Tuning a minibinder against a Pseudomonas MqsA family antitoxin

The target is a Pseudomonas protein of the MqsA family, the antitoxins of a type II toxin-antitoxin system. The sequence used here may cover just one domain of it.

Target sequence: MSSVEKCPCCGAKEAWTKFSEETQEFGPTSSHFSVDDLSGGRCLKCGEELFSPESNKKIVTAINDANRKKNADFVKNVRKNKIGITQGEAVKYLSGGGHNAFSRYENAEVSIPKPLLILMHVLDKEPHLYEEIKKMRVRA

Starting binder, 84 residues: MAEFTRYFLAKKGDSVENLKLEVIKTKSFTIEPELIPLDDDYYLVAQTVTISSDDPEEEFEGLRAILKQAKAFKEKYGEDLKSK

Backbone model:
Amino acid sequence: MSSVEKCPCCGAKEAWTKFSEETQEFGPTSSHFSVDDLSGGRCLKCGEELFSPESNKKIVTAINDANRKKNADFVKNVRKNKIGITQGEAVKYLSGGGHNAFSRYENAEVSIPKPLLILMHVLDKEPHLYEEIKKMRVRA
Amino acid sequence: MAEFTRYFLAKKGDSVENLKLEVIKTKSFTIEPELIPLDDDYYLVAQTVTISSDDPEEEFEGLRAILKQAKAFKEKYGEDLKSK
Repeated sequence: MSSVEKCPCCGAKEAWTKFSEETQEFGPTSSHFSVDDLSGGRCLKCGEELFSPESNKKIVTAINDANRKKNADFVKNVRKNKIGITQGEAVKYLSGGGHNAFSRYENAEVSIPKPLLILMHVLDKEPHLYEEIKKMRVRA
Repeated sequence: MAEFTRYFLAKKGDSVENLKLEVIKTKSFTIEPELIPLDDDYYLVAQTVTISSDDPEEEFEGLRAILKQAKAFKEKYGEDLKSK
């Protein structure tokens, strides 16, 4: 029995190997992130790889964590530097929820709901609209 | 049913954004693509093959299909994950 298999991509005999417990880095320099303990198959000749389902789960989790951190930094910048309001005011007029809801968003402790993230993108471009939102006096 | 995923990095641009990555379905496997935005300039492209056959030849064909598709797309539009 062969100790290695043929590569599905390039056809090289005895070139397809399994890997495990590998750390790999993903993304460009600007959004680089690292994932530990990965497994899958790789070709020793052409270098093509496939990740196992367990590894895919870890990679997706890392992508979601990176995205949550990026969105946290974004909404903090809009709240603090574009609009110029406190976290309490942001809860009152923008997000609703508990008194620490915006603190948790800005610390990447929870994901920002899509409608709120979209609203913050609008306010990033048009911060003066915050005063119009205050006038609406929306109760949820 | 076996499932495997291939990743590569793609820079945002007209050709990448205009590509409609297609789901490929056969009797023995399905390939599903996803473009995952990373930042203003990049996508991470995920392609997942789900193999529903126990036949070793059909399993090999599914692995071949996803790797060739991912390689061809990467050569046209992608960068290495650690590109320089």

The site spans several parts of the target: a cysteine-rich loop around P8, a strand running from E48 to F51, a helix bearing N56, I59 and I63, and the stretch from F26 to S31. The starting binder meets it with three strands, its second helix and its C-terminal tail. Nothing here is tested at the bench, so every structure and every change in binding is a model's prediction. Each candidate is made from the baseline, the best design up to that point, and compared with it.

1. What does L63D do in the binder's second helix? Result: the candidate underperforms in silico by a wide margin, and the baseline stays. Binder L63 rests against target P8 and L50, both nonpolar. With aspartate in its place, the model finds no convincing way to dock the binder. The likely reason is that a carboxylate gives up its surrounding water to enter this patch and finds no partner to compensate.

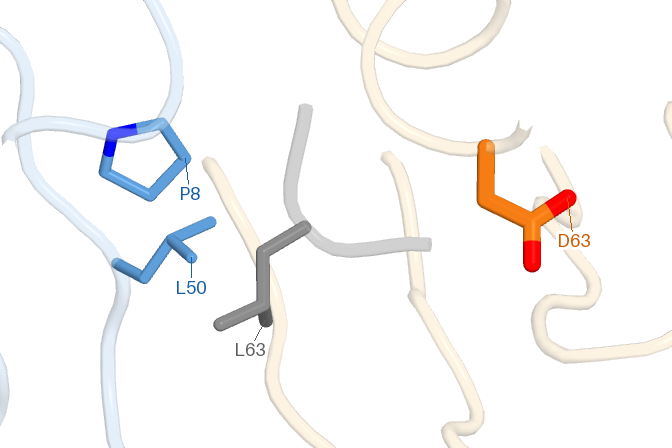
L63D near target P8 and L50, with the variant overlaid on the earlier pose; the old side chain is gray, the new one orange and target residues blue. Each close-up shows one of several predicted models, with close polar atoms joined by dashes; the text follows the consensus of the predictions, so the two can differ.

2. How does R64L fare, one position along? Result: it is predicted to bind far more weakly and is dropped. Binder R64 lies against target P8, and the leucine variant has no reliable docked arrangement. Leucine might seem a natural neighbor for proline, so that contact does not explain the loss. Arginine may suit a partly exposed position, with its stem on the target and its charged tip in water.

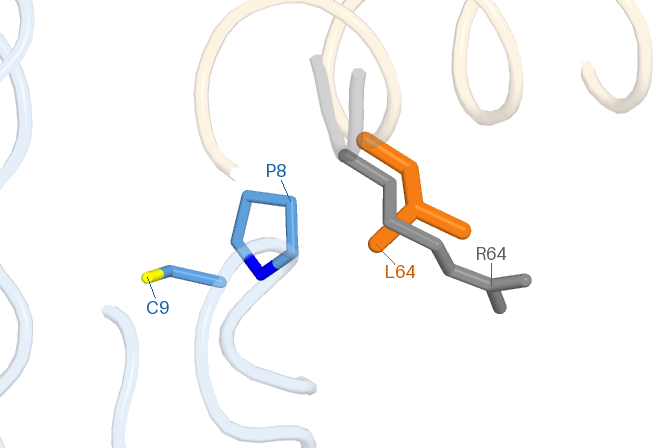
R64L, shown with target P8 and C9.

3. What happens with K84R, at the binder's last residue? Result: this candidate outperforms the baseline in silico and replaces it. Binder K84 has no lasting contact with the target, whereas R84 forms backbone hydrogen bonds with target G27 and T29. The tail rearranges too: binder L81 leaves target F26, binder Y7 and K82 settle against it, and K82 bonds to the backbone of target G27. Since both side chains are positive, the gain plausibly comes from a better seated tail.

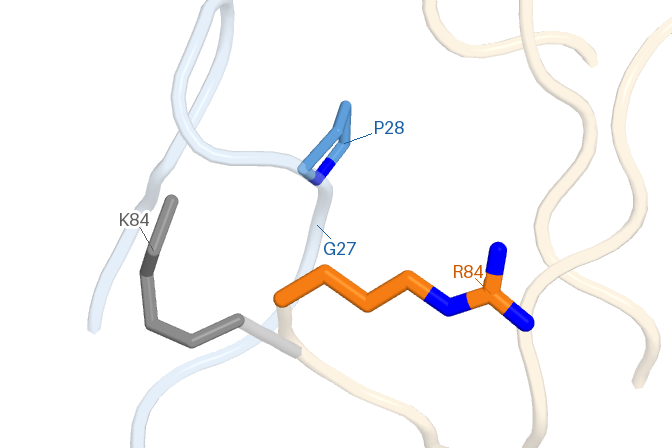
K84R beside target G27 and P28, with the old binder overlaid on the new pose.

4. What comes of T5S+F60Y, in the first strand and second helix? Result: predicted binding is about the same, and neither mutation is kept. Like threonine, binder S5 pairs with the backbone of target F51, and it adds a hydrogen bond to target N56. Binder Y60 covers target V4, K6 and P8 as phenylalanine does, while also bonding to the backbone of target C7. New hydrogen bonds may bring little when they merely replace bonds to water.

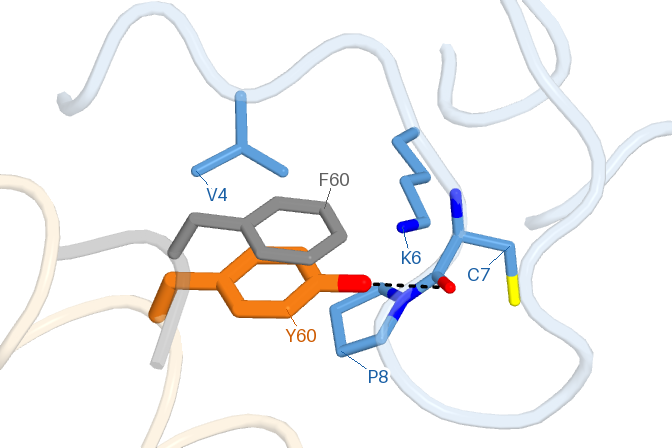
F60Y among target V4, K6, C7 and P8.

5. How about E3P+L38A, in the first and second strands? Result: the candidate is level with the baseline in silico, so it is set aside. Binder E3 sits against target P53, which the proline only grazes. Binder L38 touches target I63, while A38 instead meets target P28 and bonds through its backbone to target S31. Binder D39 loses its own bond to that serine. Both positions seem tolerant, though opposing effects could be cancelling.

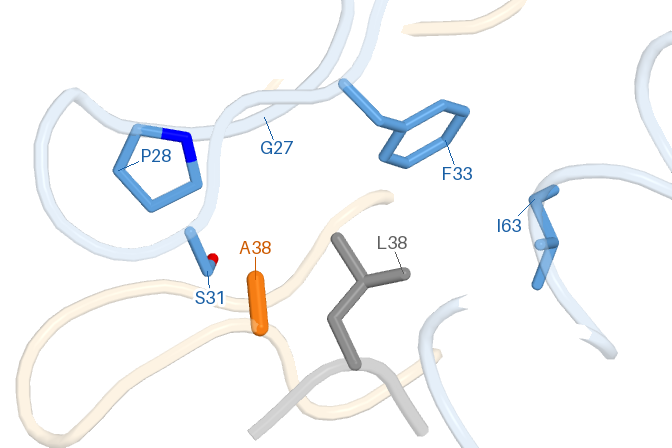
L38A with target G27, P28, S31, F33 and I63.

6. What does T5S do alone? Result: binding is again predicted to be essentially unchanged, and T5 stays. Serine keeps the backbone pairing with target F51 and gains the bond to target N56, while binder F4 shifts from target L50 toward S52 and P53. Threonine's methyl group appears dispensable, as fits a contact made largely through the backbone. The comparison with candidate 4 suggests that F60Y is close to neutral as well.

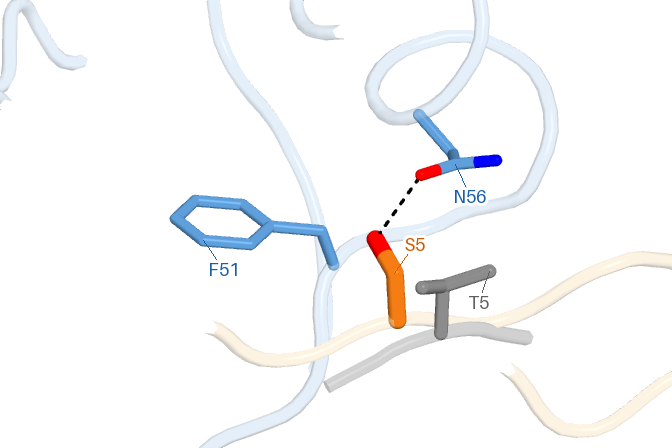
T5S next to target F51 and N56.

7. What is the effect of L9A, in the first strand? Result: a large drop in predicted binding rules it out. Binder L9 lies over target G27 and P28, and alanine makes no dependable contact. Binder K82 also loses its backbone bond to target G27 and its packing on target Q24 and F51. Glycine and proline offer a surface that a sizeable nonpolar side chain can cover, and that cover may help position the tail.

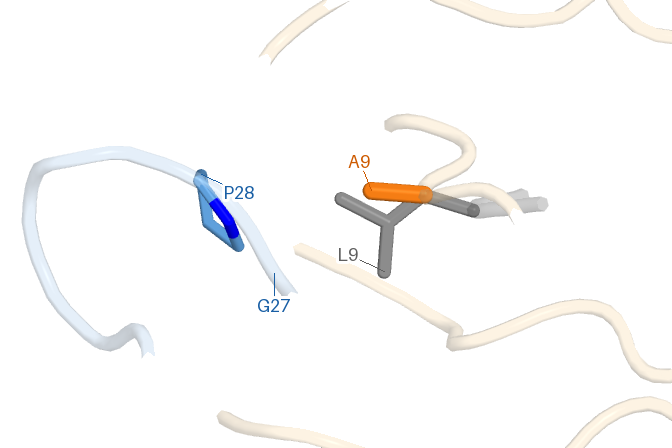
L9A opposite target G27 and P28.

8. And L9E, at the same position? Result: this one also falls far short of the baseline in silico and is discarded. Binder E9 touches target G27 and hydrogen bonds to its backbone, but leucine's contact with target P28 is gone. Binder K82 again loses its bond to G27, along with contacts to target Q24 and F26. Taken with alanine, this suggests that position 9 needs both reach and nonpolar character.

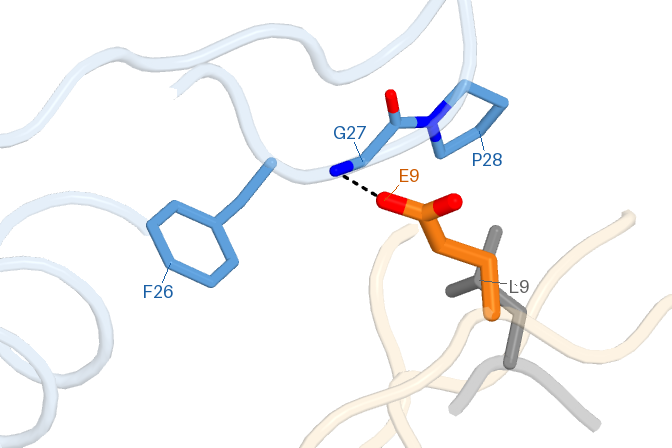
L9E with target F26, G27 and P28.

9. Where does L44F+K74R lead, changing the third strand and second helix? Result: the pair is predicted to bind more tightly, and both mutations enter the baseline. Binder L44 only brushes target F26 and I63, whereas F44 packs against them and reaches target F33. Binder R74 retains the salt bridge that lysine makes with target E48. An aromatic ring filling a hydrophobic hollow is an appealing explanation, but the mutations arrive together, so neither can be given the credit.

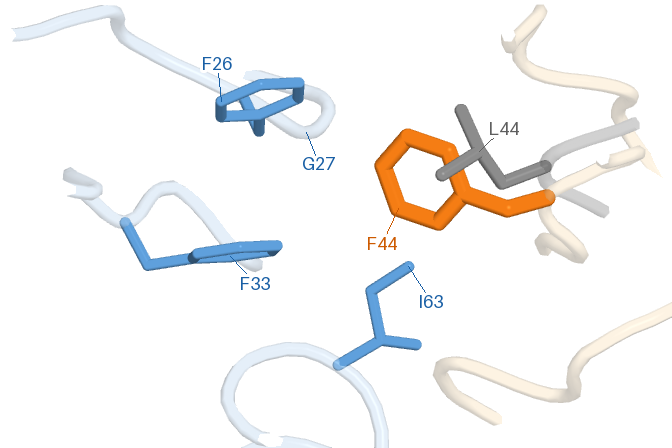
L44F among target F26, G27, F33 and I63.

10. What does I66H do in the second helix? Result: it underperforms in silico, and I66 is retained. The binder's isoleucine touches target L50, while histidine finds no stable contact. Its neighbors suffer too, with binder L63 losing target P8 and binder L67 losing target W16 and L50. Binder R64 picks up target C9 and C10, so the helix seems to shift, perhaps because a flat, polar ring fits poorly where a branched hydrocarbon sat.

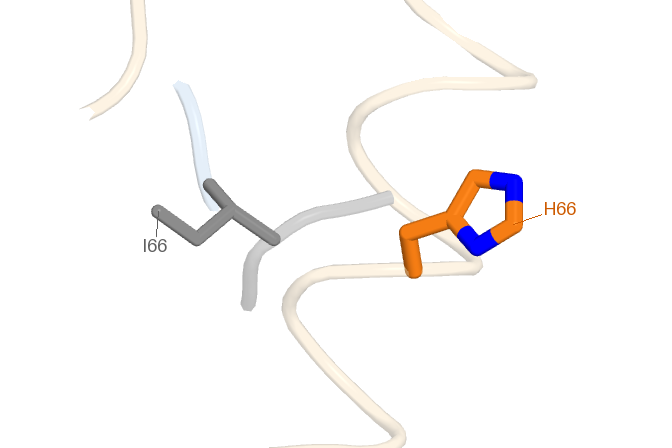
I66H, with the old binder overlaid on the new pose and no target residue near enough to be drawn.

11. How does the third strand take Y42K? Result: predicted binding is much weaker, so the baseline stands. Binder K42 still touches target P28, as the tyrosine does. The losses appear nearby, where binder L38 gives up its contacts with target S31 and N67, and binder D39 loses its hydrogen bond to S31. Aromatic rings stack well on proline, and a flexible lysine probably offers less support, both to the proline and to the binder's adjacent strand.

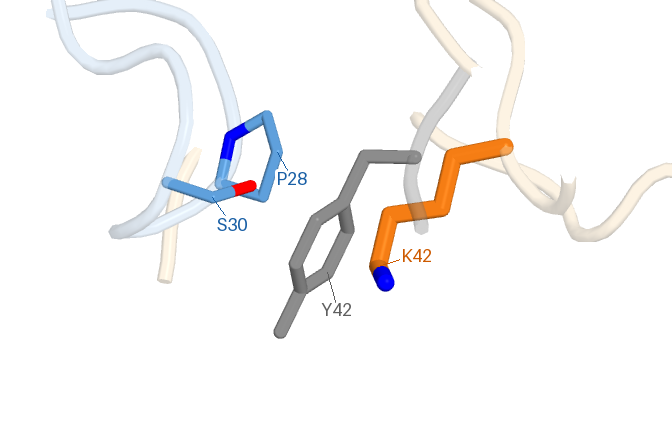
Y42K beside target P28 and S30.

12. What changes with R6K, in the first strand? Result: there is no clear difference in silico, and R6 is kept. Binder K6 preserves arginine's salt bridge with target E48 and its packing on target L50, adding a bond to the backbone of target E49. Either residue supplies a long stem with a positive tip, which seems enough for a spot between a leucine and a glutamate.

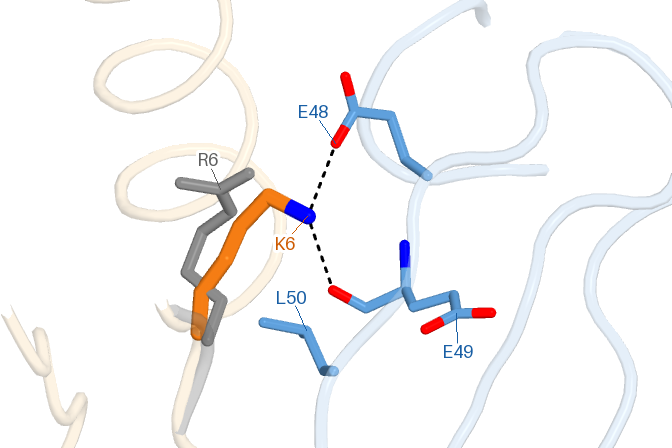
R6K alongside target E48, E49 and L50.

13. What happens at the binder's tail with R84V? Result: the candidate is predicted to bind about as well as the baseline, which stays in place. By now binder R84 bonds to target Q24, lies on F26 and forms a salt bridge with E49, though it is also near the like charge of target R42. Valine loses these, but keeps the backbone bond to target G27 and touches P28, while binder K82 takes over Q24 and E49. Arginine and valine share that backbone anchor and the original lysine lacks it, so seating the tail probably matters more than charge here.

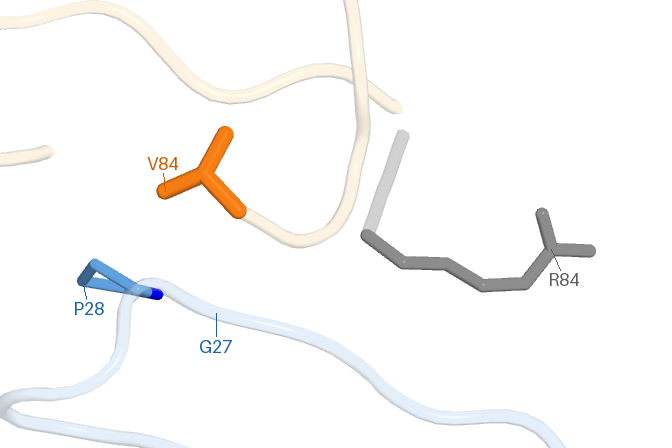
R84V near target G27 and P28, with the old binder overlaid on the new pose.

14. What about R74Q, in the second helix? Result: it ties with the baseline in silico and is not adopted. The salt bridge from binder R74 to target E48 disappears, and glutamine makes no persistent contact of its own. That bridge appears to be worth little, perhaps because binder R6 also pairs with E48. This hints that L44F matters more in candidate 9, without proving it.

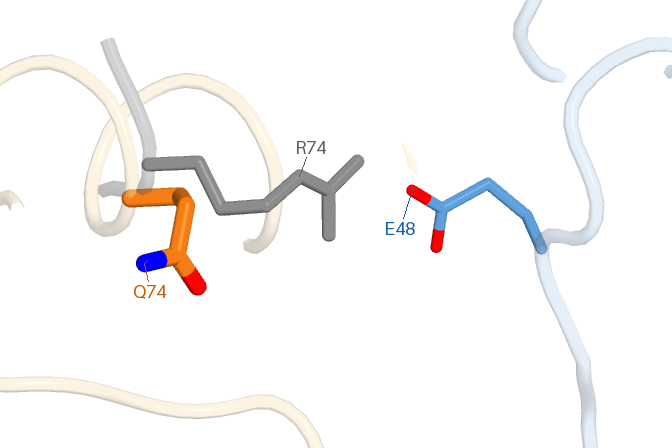
R74Q facing target E48.

15. How does the second helix respond to L63A+L67G? Result: the double mutant is predicted to bind far more weakly and is rejected. Binder A63 keeps target P8 but no longer reaches L50. Binder L67 spans target P8, C9, W16 and L50, whereas glycine scarcely meets C9. Losing so much nonpolar packing is the likely cause, and glycine may also loosen the helix. The share due to each mutation is unknown.

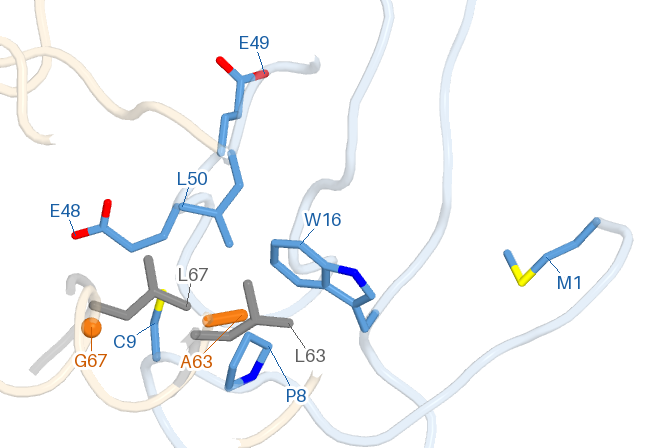
L63A+L67G with target M1, P8, C9, W16, E48, E49 and L50.

16. What does L67F do in that helix? Result: it outperforms the baseline in silico and is carried forward. Binder F67 retains leucine's contacts with target P8, C9, W16 and L50 and extends to E48. The larger ring probably fills this pocket more completely, consistent with the loss when glycine, alongside L63A, empties it. The gain comes even though binder R64 slips off target P8 and binder K71 off target C9.

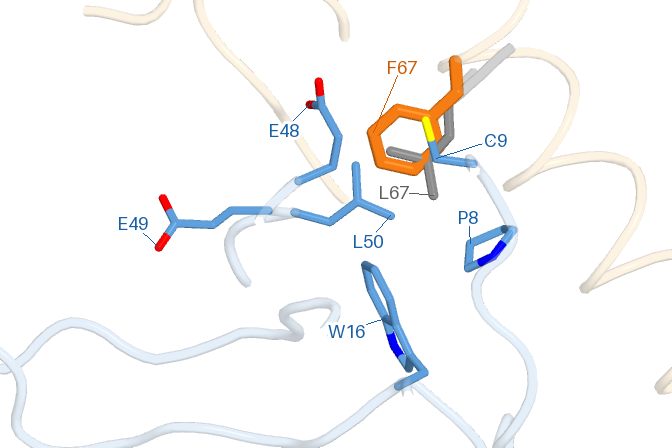
L67F among target P8, C9, W16, E48, E49 and L50.

The best design overall is candidate 16, which carries L44F+L67F+K74R+K84R. It far outperforms the starting binder in silico, and its interface is modelled with confidence.

Final binder: MAEFTRYFLAKKGDSVENLKLEVIKTKSFTIEPELIPLDDDYYFVAQTVTISSDDPEEEFEGLRAIFKQAKAFREKYGEDLKSR

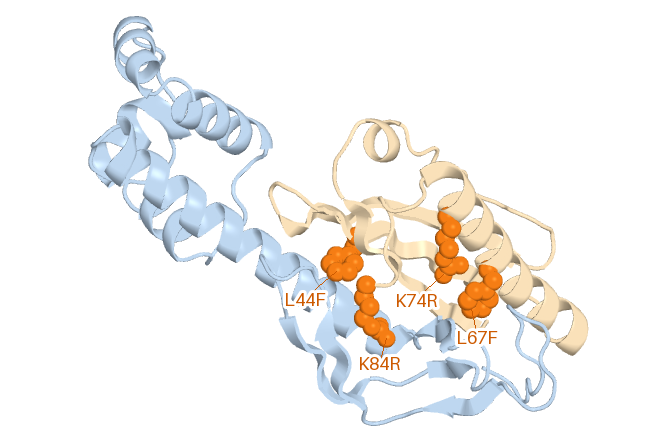
The final complex, with the target pale blue, the binder pale orange and side chains that differ from the start as orange spheres.

So what does this target want? The predictions favor nonpolar cover for the patch around target P8, C9, W16 and L50, supplied by binder L63, I66 and an aromatic F67, with F60 or tyrosine at the edge. At target G27 and P28, they favor a substantial hydrophobic residue at binder position 9 and an aromatic one at 42. Binder F44 fills the space by target F26, F33 and I63, although its benefit is seen only together with K74R.

Backbone hydrogen bonds run from binder position 5 to target F51 and from position 84 to target G27. Threonine or serine serves at 5, arginine or valine at 84, and either positive residue at 6, while the charge at 74 looks optional. The predictions argue against putting a charge at binder positions 9, 42 or 63, histidine at 66 or leucine at 64, and against shrinking L9 or the pair at 63 and 67. Throughout, they reward well-fitted nonpolar packing and a seated tail more than an extra side-chain hydrogen bond.